Q: What are the two starting sequences, and where do they meet?

A: The target is the regulatory protein SoxS from Rhodobacterales, possibly one domain of it: MLRSRRTLISHIAAIALAGSAGLASAQELTLFMVEQKGCIYCERWHAEVGDAYPKTSEGRAAPLRPIDLRADPPEGVTFARRAVFTPTFILVRDGAEIARLEGYPGEDFFWPLLAEMLTDAGAVLEPGG
The binder is a nanobody, and this sequence is the first parent: QVQLVESGGGVVQAGGSLRLSCAASGSIDRIFVMAWYRQAPGNVRRLVAAIGDDLSLINYEDSVRGRFTISRDNAENTVSLQMNSLKPEDTAIYYCNVYARNRETRLLFDSWGQGTQVTVSS

Here is the predicted structure of the unmutated complex.
């Protein structure tokens, strides 16, 4: 029996995209910085930390989002309470506040405190060292 | 619950001294930072000084450096602020602040005292 050689392309891709995204990991972190014009310690934070922040593992884990003291939280974001000091740093996961630091005690205290908050939230941080 | 109790405020003449104290109590595992902030009328609350739990990290606001001394007693969870050479511009409400881990929930939190008034007359 002679069998004709025919290339079978049976790669009809099942293009059924699973329409359900898997259950999202709750790892979407944002660090809100509540600030206002004339806030000396907000300016100090920007001078000491601000340029470096996005280049650190902390900043990549929780990108900074500045917000004015008088502004409402963005749609889909809920703070546990209104901020009343500037700067106030509010860590948000999946639209909900999970921790905050009220005030800025200086660069040498900011980083360890932020790292505690992020580690509690499940972030994996690589110290620069 | 965590409570902060400030004491030591009052009225003094310029050049005088005061010592503020603040005791933290309640469900506390570890206090990473104890700090003093102040707020003058019509102004925002500003850092005065902060001290870490290993006592080696200390930060002072520039205008108080050399005049104020922050100290901390880890056995009593107490922070103190010795204020010397007081000036009228030091007049403010002084607030105790802590950054700590809650013993029961294990969450990091901050807490504030109710404030104590310091008034420096010329």
């Amino acid at each position: 029996m002679l069998r004709s050689r025919r290339t079978l392309i049976s790669h009809i891709a099942a293009i059924a995209l699973a329409g359900s995204a898997g259950l999202a990991s709750a790892q979407e972190l944002t660090l809100f910085m509540v600030e206002q014009k004339g806030c000396i310690y907000c300016e100090r934070w920007h001078a000491e930390v601000g340029d470096a922040y996005p280049k650190t593992s902390e900043g990549r884990a929780a990108p900074l989002r500045p917000i004015d003291l008088r502004a409402d939280p963005p749609e889909g974001v809920t703070f546990a309470r209104r901020a009343v000091f500037t700067p106030t740093f509010i860590l948000v996961r999946d639209g909900a506040e999970i921790a905050r630091l009220e005030g800025y005690p200086g660069e040498d205290f900011f980083w360890p405190l932020l790292a505690e908050m992020l580690t509690d939230a499940g972030a994996v941080l690589e110290p620069g060292g | 619950q965590v409570q902060l109790v400030e004491s030591g405020g009052g009225v003094v003449q310029a050049g005088g001294s005061l010592r503020l104290s603040c005791a933290a109590s309640g469900s506390i595992d570890r206090i990473f930072v104890m700090a003093w902030y102040r707020q003058a009328p019509g102004n925002v609350r500003r850092l005065v000084a902060a001290i870490g739990d290993d006592l080696s990290l200390i930060n002072y606001e520039d205008s108080v450096r050399g005049r104020f001394t922050i100290s901390r007693d880890n056995a009593e969870n107490t922070v103190s602020l010795q204020m010397n050479s007081l000036k009228p511009e030091d007049t403010a409400i002084y607030y105790c602040n802590v950054y700590a881990r809650n013993r029961e929930t294990r969450l990091l939190f901050d807490s504030w005292g109710q404030g104590t008034q310091v008034t420096v007359s010329s």

Q: What does the site look like?

A: On the target, helix residues Phe109, Leu113 and Met117 form a greasy patch with strand residue Leu101. Acidic Glu116, Asp120 and Glu102 lie around it, and a loop supplies Gly103, Tyr104 and Pro105. In the binder, Phe32 and Val33 (CDR1), Ala50 and Leu57 (CDR2), and Tyr99 and Leu108 (CDR3) cover the greasy part. Binder Arg101 forms salt bridges with Glu116 and Asp120. All structures and binding effects discussed here are computed predictions, not laboratory measurements.

Q: The first round makes two replacements, N59H in CDR2 and D110K in CDR3. What happens?

A: The modelled interaction gets far weaker, so the parent stays. Asn59 bonds to the backbone of the target's Pro105, while Asp110 bonds to the backbone of Glu102 despite sharing its negative charge. The variant has no reliably predicted placement, so its new contacts are unknown. Lysine's charge should suit Glu102, so charge alone doesn't explain the drop, and the two replacements can't be separated.

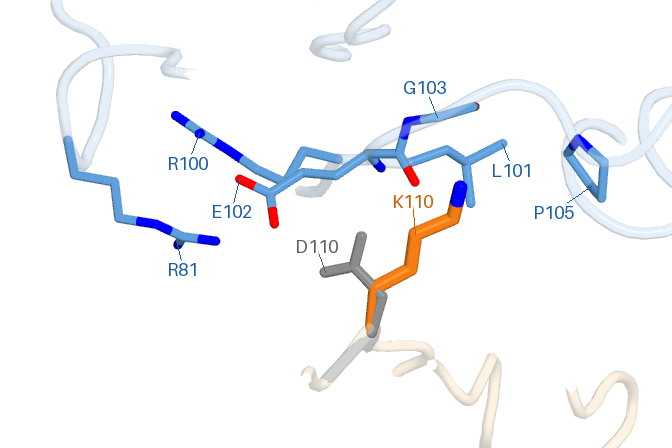
D110K laid onto the parent's pose, with the old side chain gray, the new one orange and target residues including Arg81, Arg100 and Glu102 blue. Only one of the repeated predictions is pictured each time, with dashes for its possible hydrogen bonds; a bond that most other predictions lack is treated as absent in the text.

Q: And F32I/R101L, one replacement in CDR1 and one in CDR3?

A: This pair ranks far lower, and the parent is kept. Phe32 rests against the target's Leu113 and Glu116, and Arg101 holds its two salt bridges. Leucine can't form those, which may contribute, but the model finds no dependable placement and the pair doesn't show which replacement matters more.

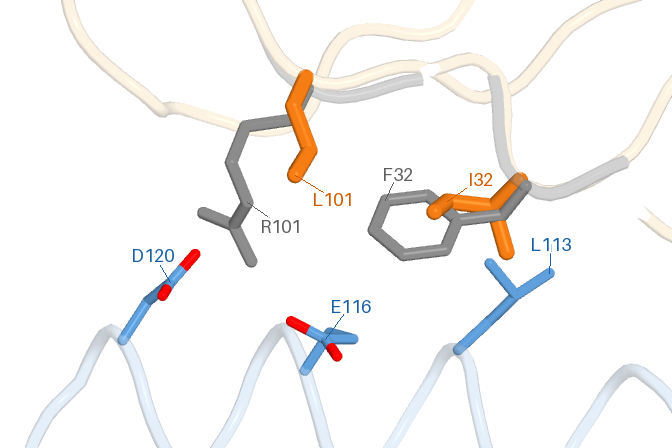
F32I and R101L laid onto the parent's pose, near target residues Leu113, Glu116 and Asp120.

Q: What does A50L/Y99R do, changing CDR2 and CDR3 together?

A: It gives a much weaker modelled interaction, leaving the parent in place. Small Ala50 sits against the target's Phe109. Tyr99 touches Leu101, Pro105 and Leu113, and bonds to the backbone of Glu102. Swapping an aromatic ring for a charged chain may suit those greasy neighbours poorly, and the larger Leu50 may crowd Phe109. With no trustworthy pose, neither idea can be checked.

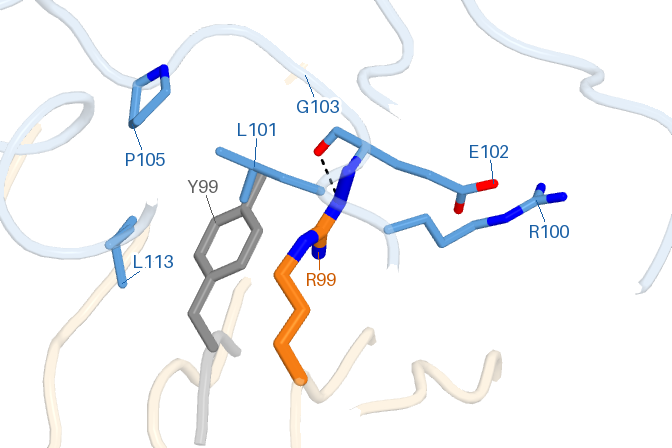
Y99R in CDR3, near target residues Leu101, Glu102, Pro105 and Leu113.

Q: What if R101Y is made alone?

A: It ranks far lower too, and the parent is unchanged. Here a single replacement accounts for the whole drop. Tyrosine carries no positive charge to pair with the target's Glu116 and Asp120, a likely reason in this parent, though the predicted placement is again too uncertain to show what Tyr101 touches.

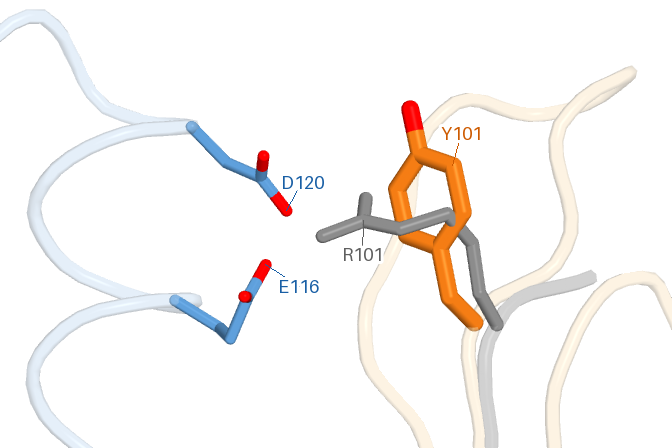
R101Y laid onto the parent's pose, near target residues Glu116 and Asp120.

Q: Next comes F32L/L57S, in CDR1 and CDR2. How does it fare?

A: The modelled interaction gets far stronger, and this double variant becomes the parent. Leu32 keeps Phe32's contacts with the target's Leu113 and Glu116. Ser57 still touches Phe109 but gives up Asp108. Elsewhere, binder Arg30 gains a salt bridge with Glu116, and Arg101 now also lies against that residue. The smaller side chains may let the loops settle better, but the credit can't be divided between them.

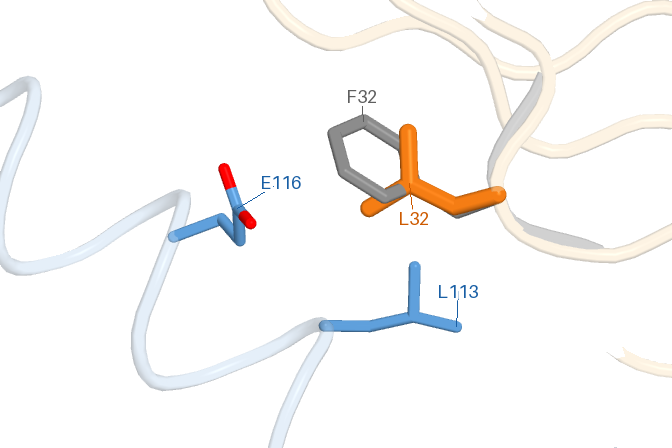
F32L in CDR1, near target residues Leu113 and Glu116.

Q: On that new parent, what does L108P do in CDR3?

A: It ranks far lower, so the parent holds. Leu108 sits on the target's Leu113 and Met117, whereas Pro108 only grazes Asp120. Tyr99 loses Pro105 and Arg101 loses its packing on Glu116. A new salt bridge from binder Asp110 to the target's Arg81 doesn't make up for this. Proline's rigid ring probably disturbs the loop as well as removing a flexible greasy chain.

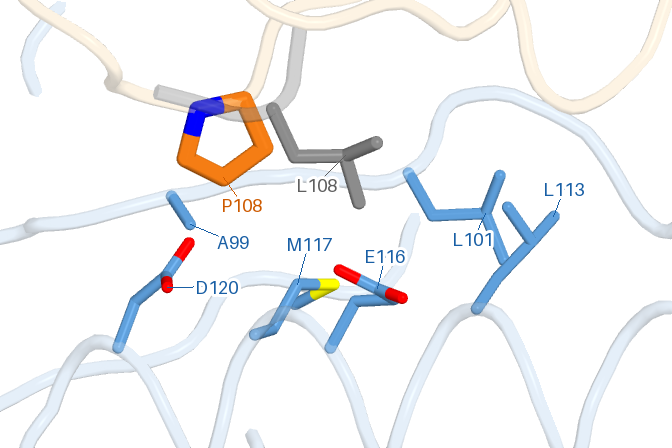
L108P in CDR3, near target residues Leu101, Leu113, Glu116, Met117 and Asp120.

Q: How about L32H/I51V, in CDR1 and CDR2?

A: The modelled interaction becomes much weaker, and the parent remains. His32 still reaches the target's Leu113 and Glu116, so the drop isn't a simple loss of contact there; a more polar ring may just suit Leu113 less well. Residue 51 only brushes Phe109 before and after. Tyr37 loses Gly103 and Arg101 loses its packing on Glu116, while Leu47's backbone gains a bond to Tyr41. The two replacements remain entangled.

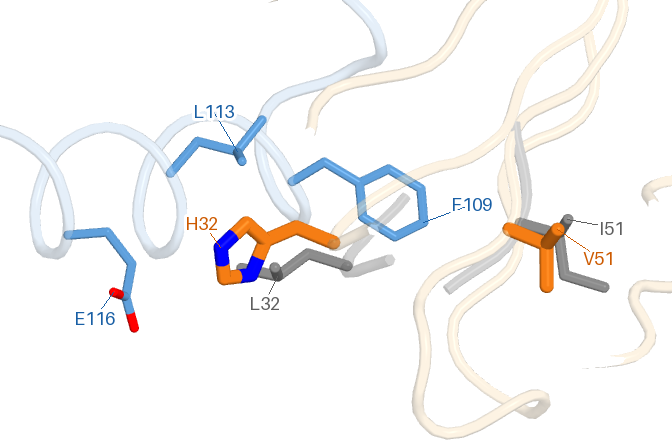
L32H and I51V, near target residues Phe109, Leu113 and Glu116.

Q: And Y99Q, a lone replacement in CDR3?

A: It ranks about level with the parent, which is retained. Tyr99's contacts with the target's Leu101 and Pro105 disappear, as does its bond to the backbone of Glu102; Gln99 keeps only Leu113. Asp110 gains a salt bridge with Arg81, which may offset part of the loss. The tyrosine seems less indispensable than its many contacts suggest.

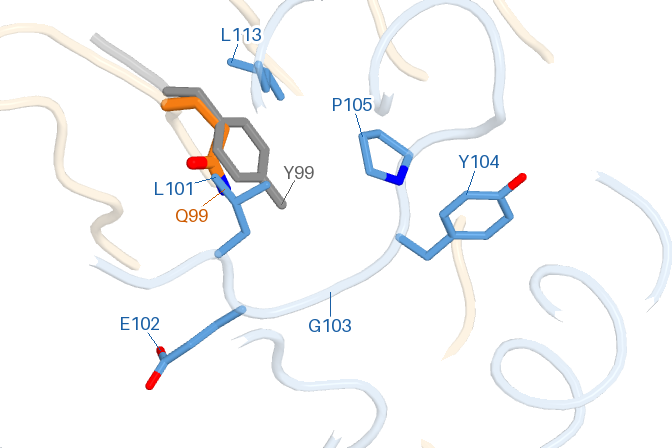
Y99Q in CDR3, near target residues Leu101, Glu102, Pro105 and Leu113.

Q: What does R30Q change in CDR1?

A: Very little: the modelled interaction is essentially unchanged, and the parent stays. Arg30's salt bridge with the target's Glu116 goes, Gln30 finds no steady partner, and Leu32 loses its touch on Glu116. Again Asp110 pairs with Arg81, possibly compensating. That one salt bridge therefore looks dispensable in this parent.

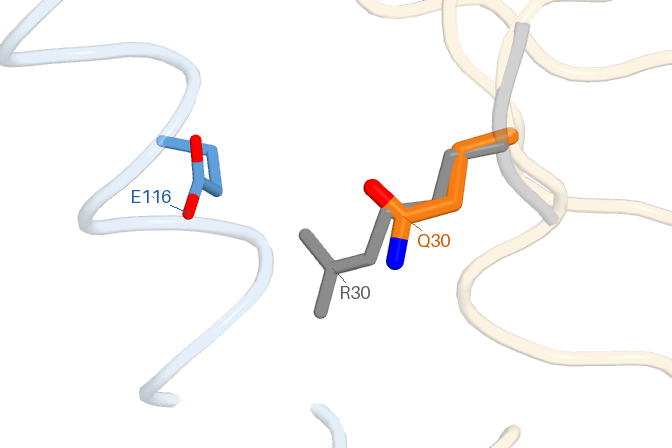
R30Q in CDR1, near target residue Glu116.

Q: What about D110T in CDR3?

A: The modelled interaction gets plainly stronger, making this the new parent. Thr110 keeps both the packing on the target's Glu102 and the bond to its backbone, but no longer sets a negative charge beside a negative residue. Relief of that repulsion is the likely reason. Tyr99 also comes to rest on Glu102.

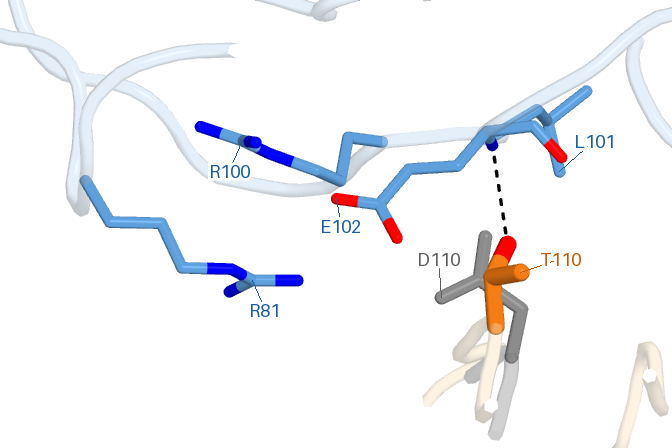
D110T in CDR3, near target residues Arg81, Arg100, Leu101 and Glu102.

Q: Now G52S, in CDR2?

A: It ranks lower, by a clear but not extreme margin, and isn't carried forward. Gly52 barely meets the target's Phe109, while Ser52 rests on it. Leu47's backbone also gains a bond to Tyr41, but Tyr37 loses Gly103. These contacts don't clearly explain the result; the extra polar bulk may fit poorly beside Phe109.

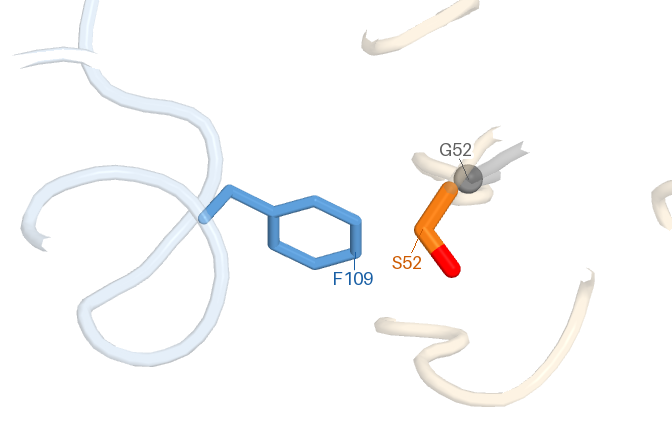
G52S in CDR2, near target residue Phe109.

Q: And V33W/A50S, spanning CDR1 and CDR2?

A: The modelled interaction gets far weaker, so the parent is untouched. Val33 fits against the target's Phe109 and Leu113, and Ala50 against Phe109. Tryptophan is much larger than valine and may not fit there, but without a confident placement that stays a guess, and serine's share is unknown.

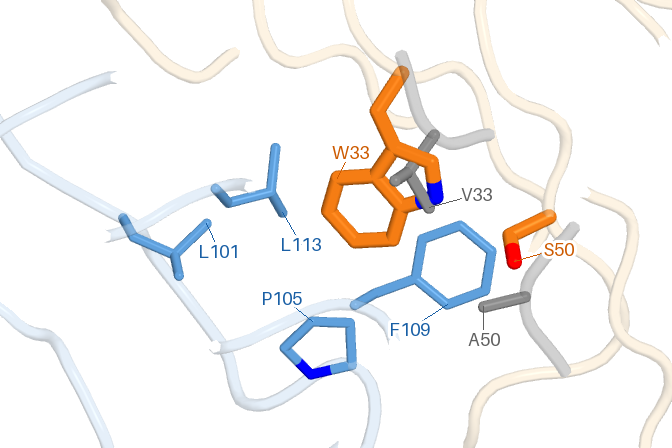
V33W and A50S, near target residues Leu101, Pro105, Phe109 and Leu113.

Q: Does L108P behave differently now that residue 110 is threonine?

A: No, it again ranks far lower, and the parent stands. In this parent Leu108 lies on the target's Leu101 and Leu113; Pro108 shifts to Glu116 and Met117. Proline still touches the target, but swaps greasy neighbours for a partly charged setting, which probably suits it less.

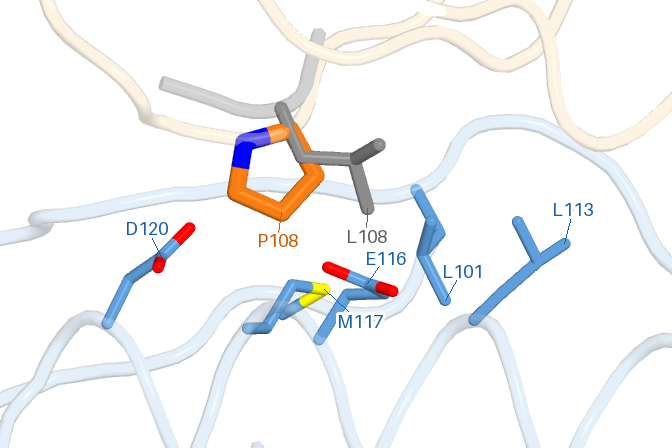
L108P in the parent carrying Thr110, near target residues Leu101, Leu113, Glu116, Met117 and Asp120.

Q: With acidic residues so close, what does L108R do?

A: It makes the modelled interaction much weaker, and the parent is kept. Arg108 does form salt bridges with the target's Glu116 and Asp120, and touches Met117. But Leu101 and Leu113 lose their greasy partner, and Tyr99 loses Pro105 along with its packing on, and backbone bond to, Glu102. The new charge pairs apparently don't repay those losses.

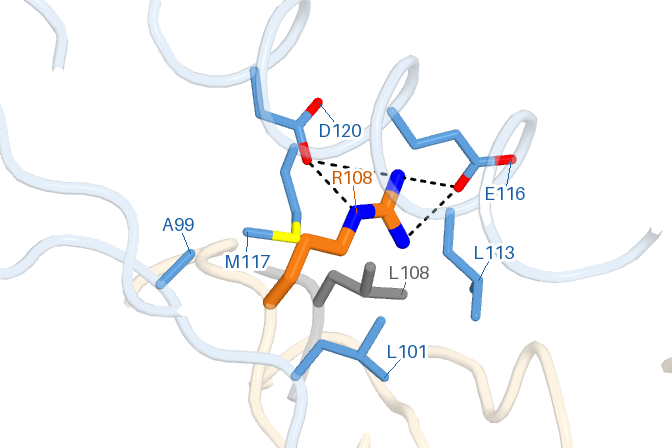
L108R in CDR3, near target residues Leu101, Leu113, Glu116, Met117 and Asp120.

Q: Back to residue 101: what about R101V?

A: This one ranks higher, a plain gain, and becomes the parent. Val101 gives up both salt bridges yet still packs on the target's Glu116. Leu107 now meets Asp120, and Thr110 adds a bond to the backbone of Arg100. Those gains may outweigh the lost charge pairs. Since R101Y failed in an earlier parent, the background, the side chain's size, or both may matter.

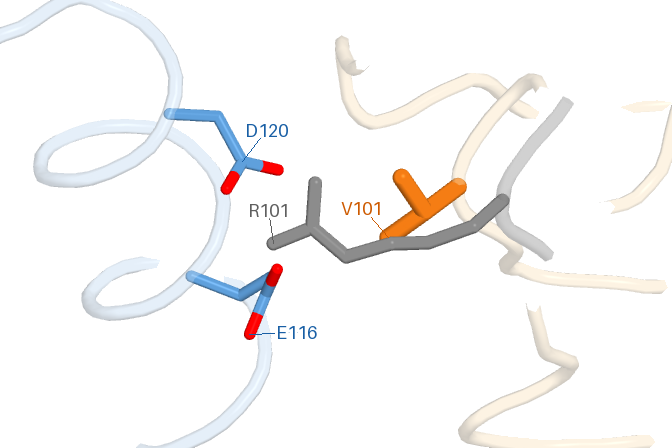
R101V in CDR3, near target residues Glu116 and Asp120.

Q: With Arg101 gone, does L108R fare any differently?

A: It still ranks far lower, and the parent remains. Leu108 now touches the target's Leu101, Leu113 and Met117, and its backbone bonds to Asp120. Arg108 regains salt bridges with Glu116 and Asp120 but loses the Leu101 and Leu113 contacts, and Val101 leaves Glu116. A greasy side chain again seems the better match.

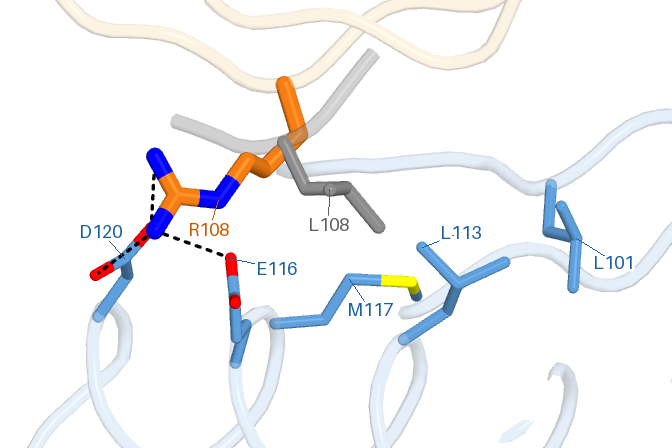
L108R in the parent carrying Val101, near target residues Leu101, Leu113, Glu116, Met117 and Asp120.

Q: And L108D?

A: The modelled interaction is far weaker, so the parent stays. Asp108 bonds to the backbone of the target's Met117 but puts a negative charge next to Glu116 and Asp120, a probable source of repulsion. Tyr99 loses Pro105 and its bond to the backbone of Glu102, though it gains Met117, and Leu107 loses Asp120.

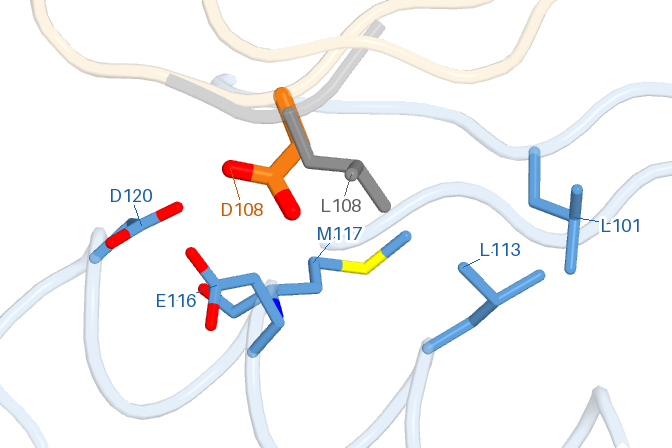
L108D in CDR3, near target residues Leu101, Leu113, Glu116, Met117 and Asp120.

Q: So which design stands at the end?

A: The parent carrying F32L/L57S/R101V/D110T, which ranks far higher than the starting design and has a confidently predicted interface: QVQLVESGGGVVQAGGSLRLSCAASGSIDRILVMAWYRQAPGNVRRLVAAIGDDLSSINYEDSVRGRFTISRDNAENTVSLQMNSLKPEDTAIYYCNVYAVNRETRLLFTSWGQGTQVTVSS

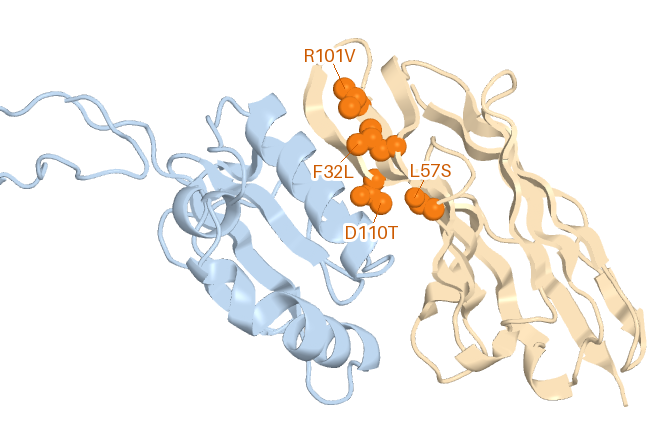
The whole final complex, with the target pale blue, the binder pale orange and the side chains that differ from the start shown as orange spheres.

Q: What, then, does this target want from a binder?

A: Above all, the predictions favor leucine at 108, set against the target's Leu101, Leu113 and Met117. Proline and arginine each fail there in two parents, and aspartate fails in one, so avoid rigid or charged substitutes, even where new salt bridges appear.

At 110, a small, uncharged, polar threonine suits Glu102 better than aspartate does. At 101, valine beats arginine in the later parent, so salt bridges with Glu116 and Asp120 aren't essential there; leucine, tested only in a pair, and tyrosine fared badly earlier. Position 32 appears to suit leucine, but its gain came together with serine at 57.

Keeping small residues at 33, 50 and 52, around Phe109, is the cautious choice, though only G52S was tested alone. Positions 30 and 99 tolerate glutamine, so their contacts look helpful rather than decisive. Tyr37, Arg45, Arg46, Leu47 and Trp112 also line the modelled interface, but no replacement tests them.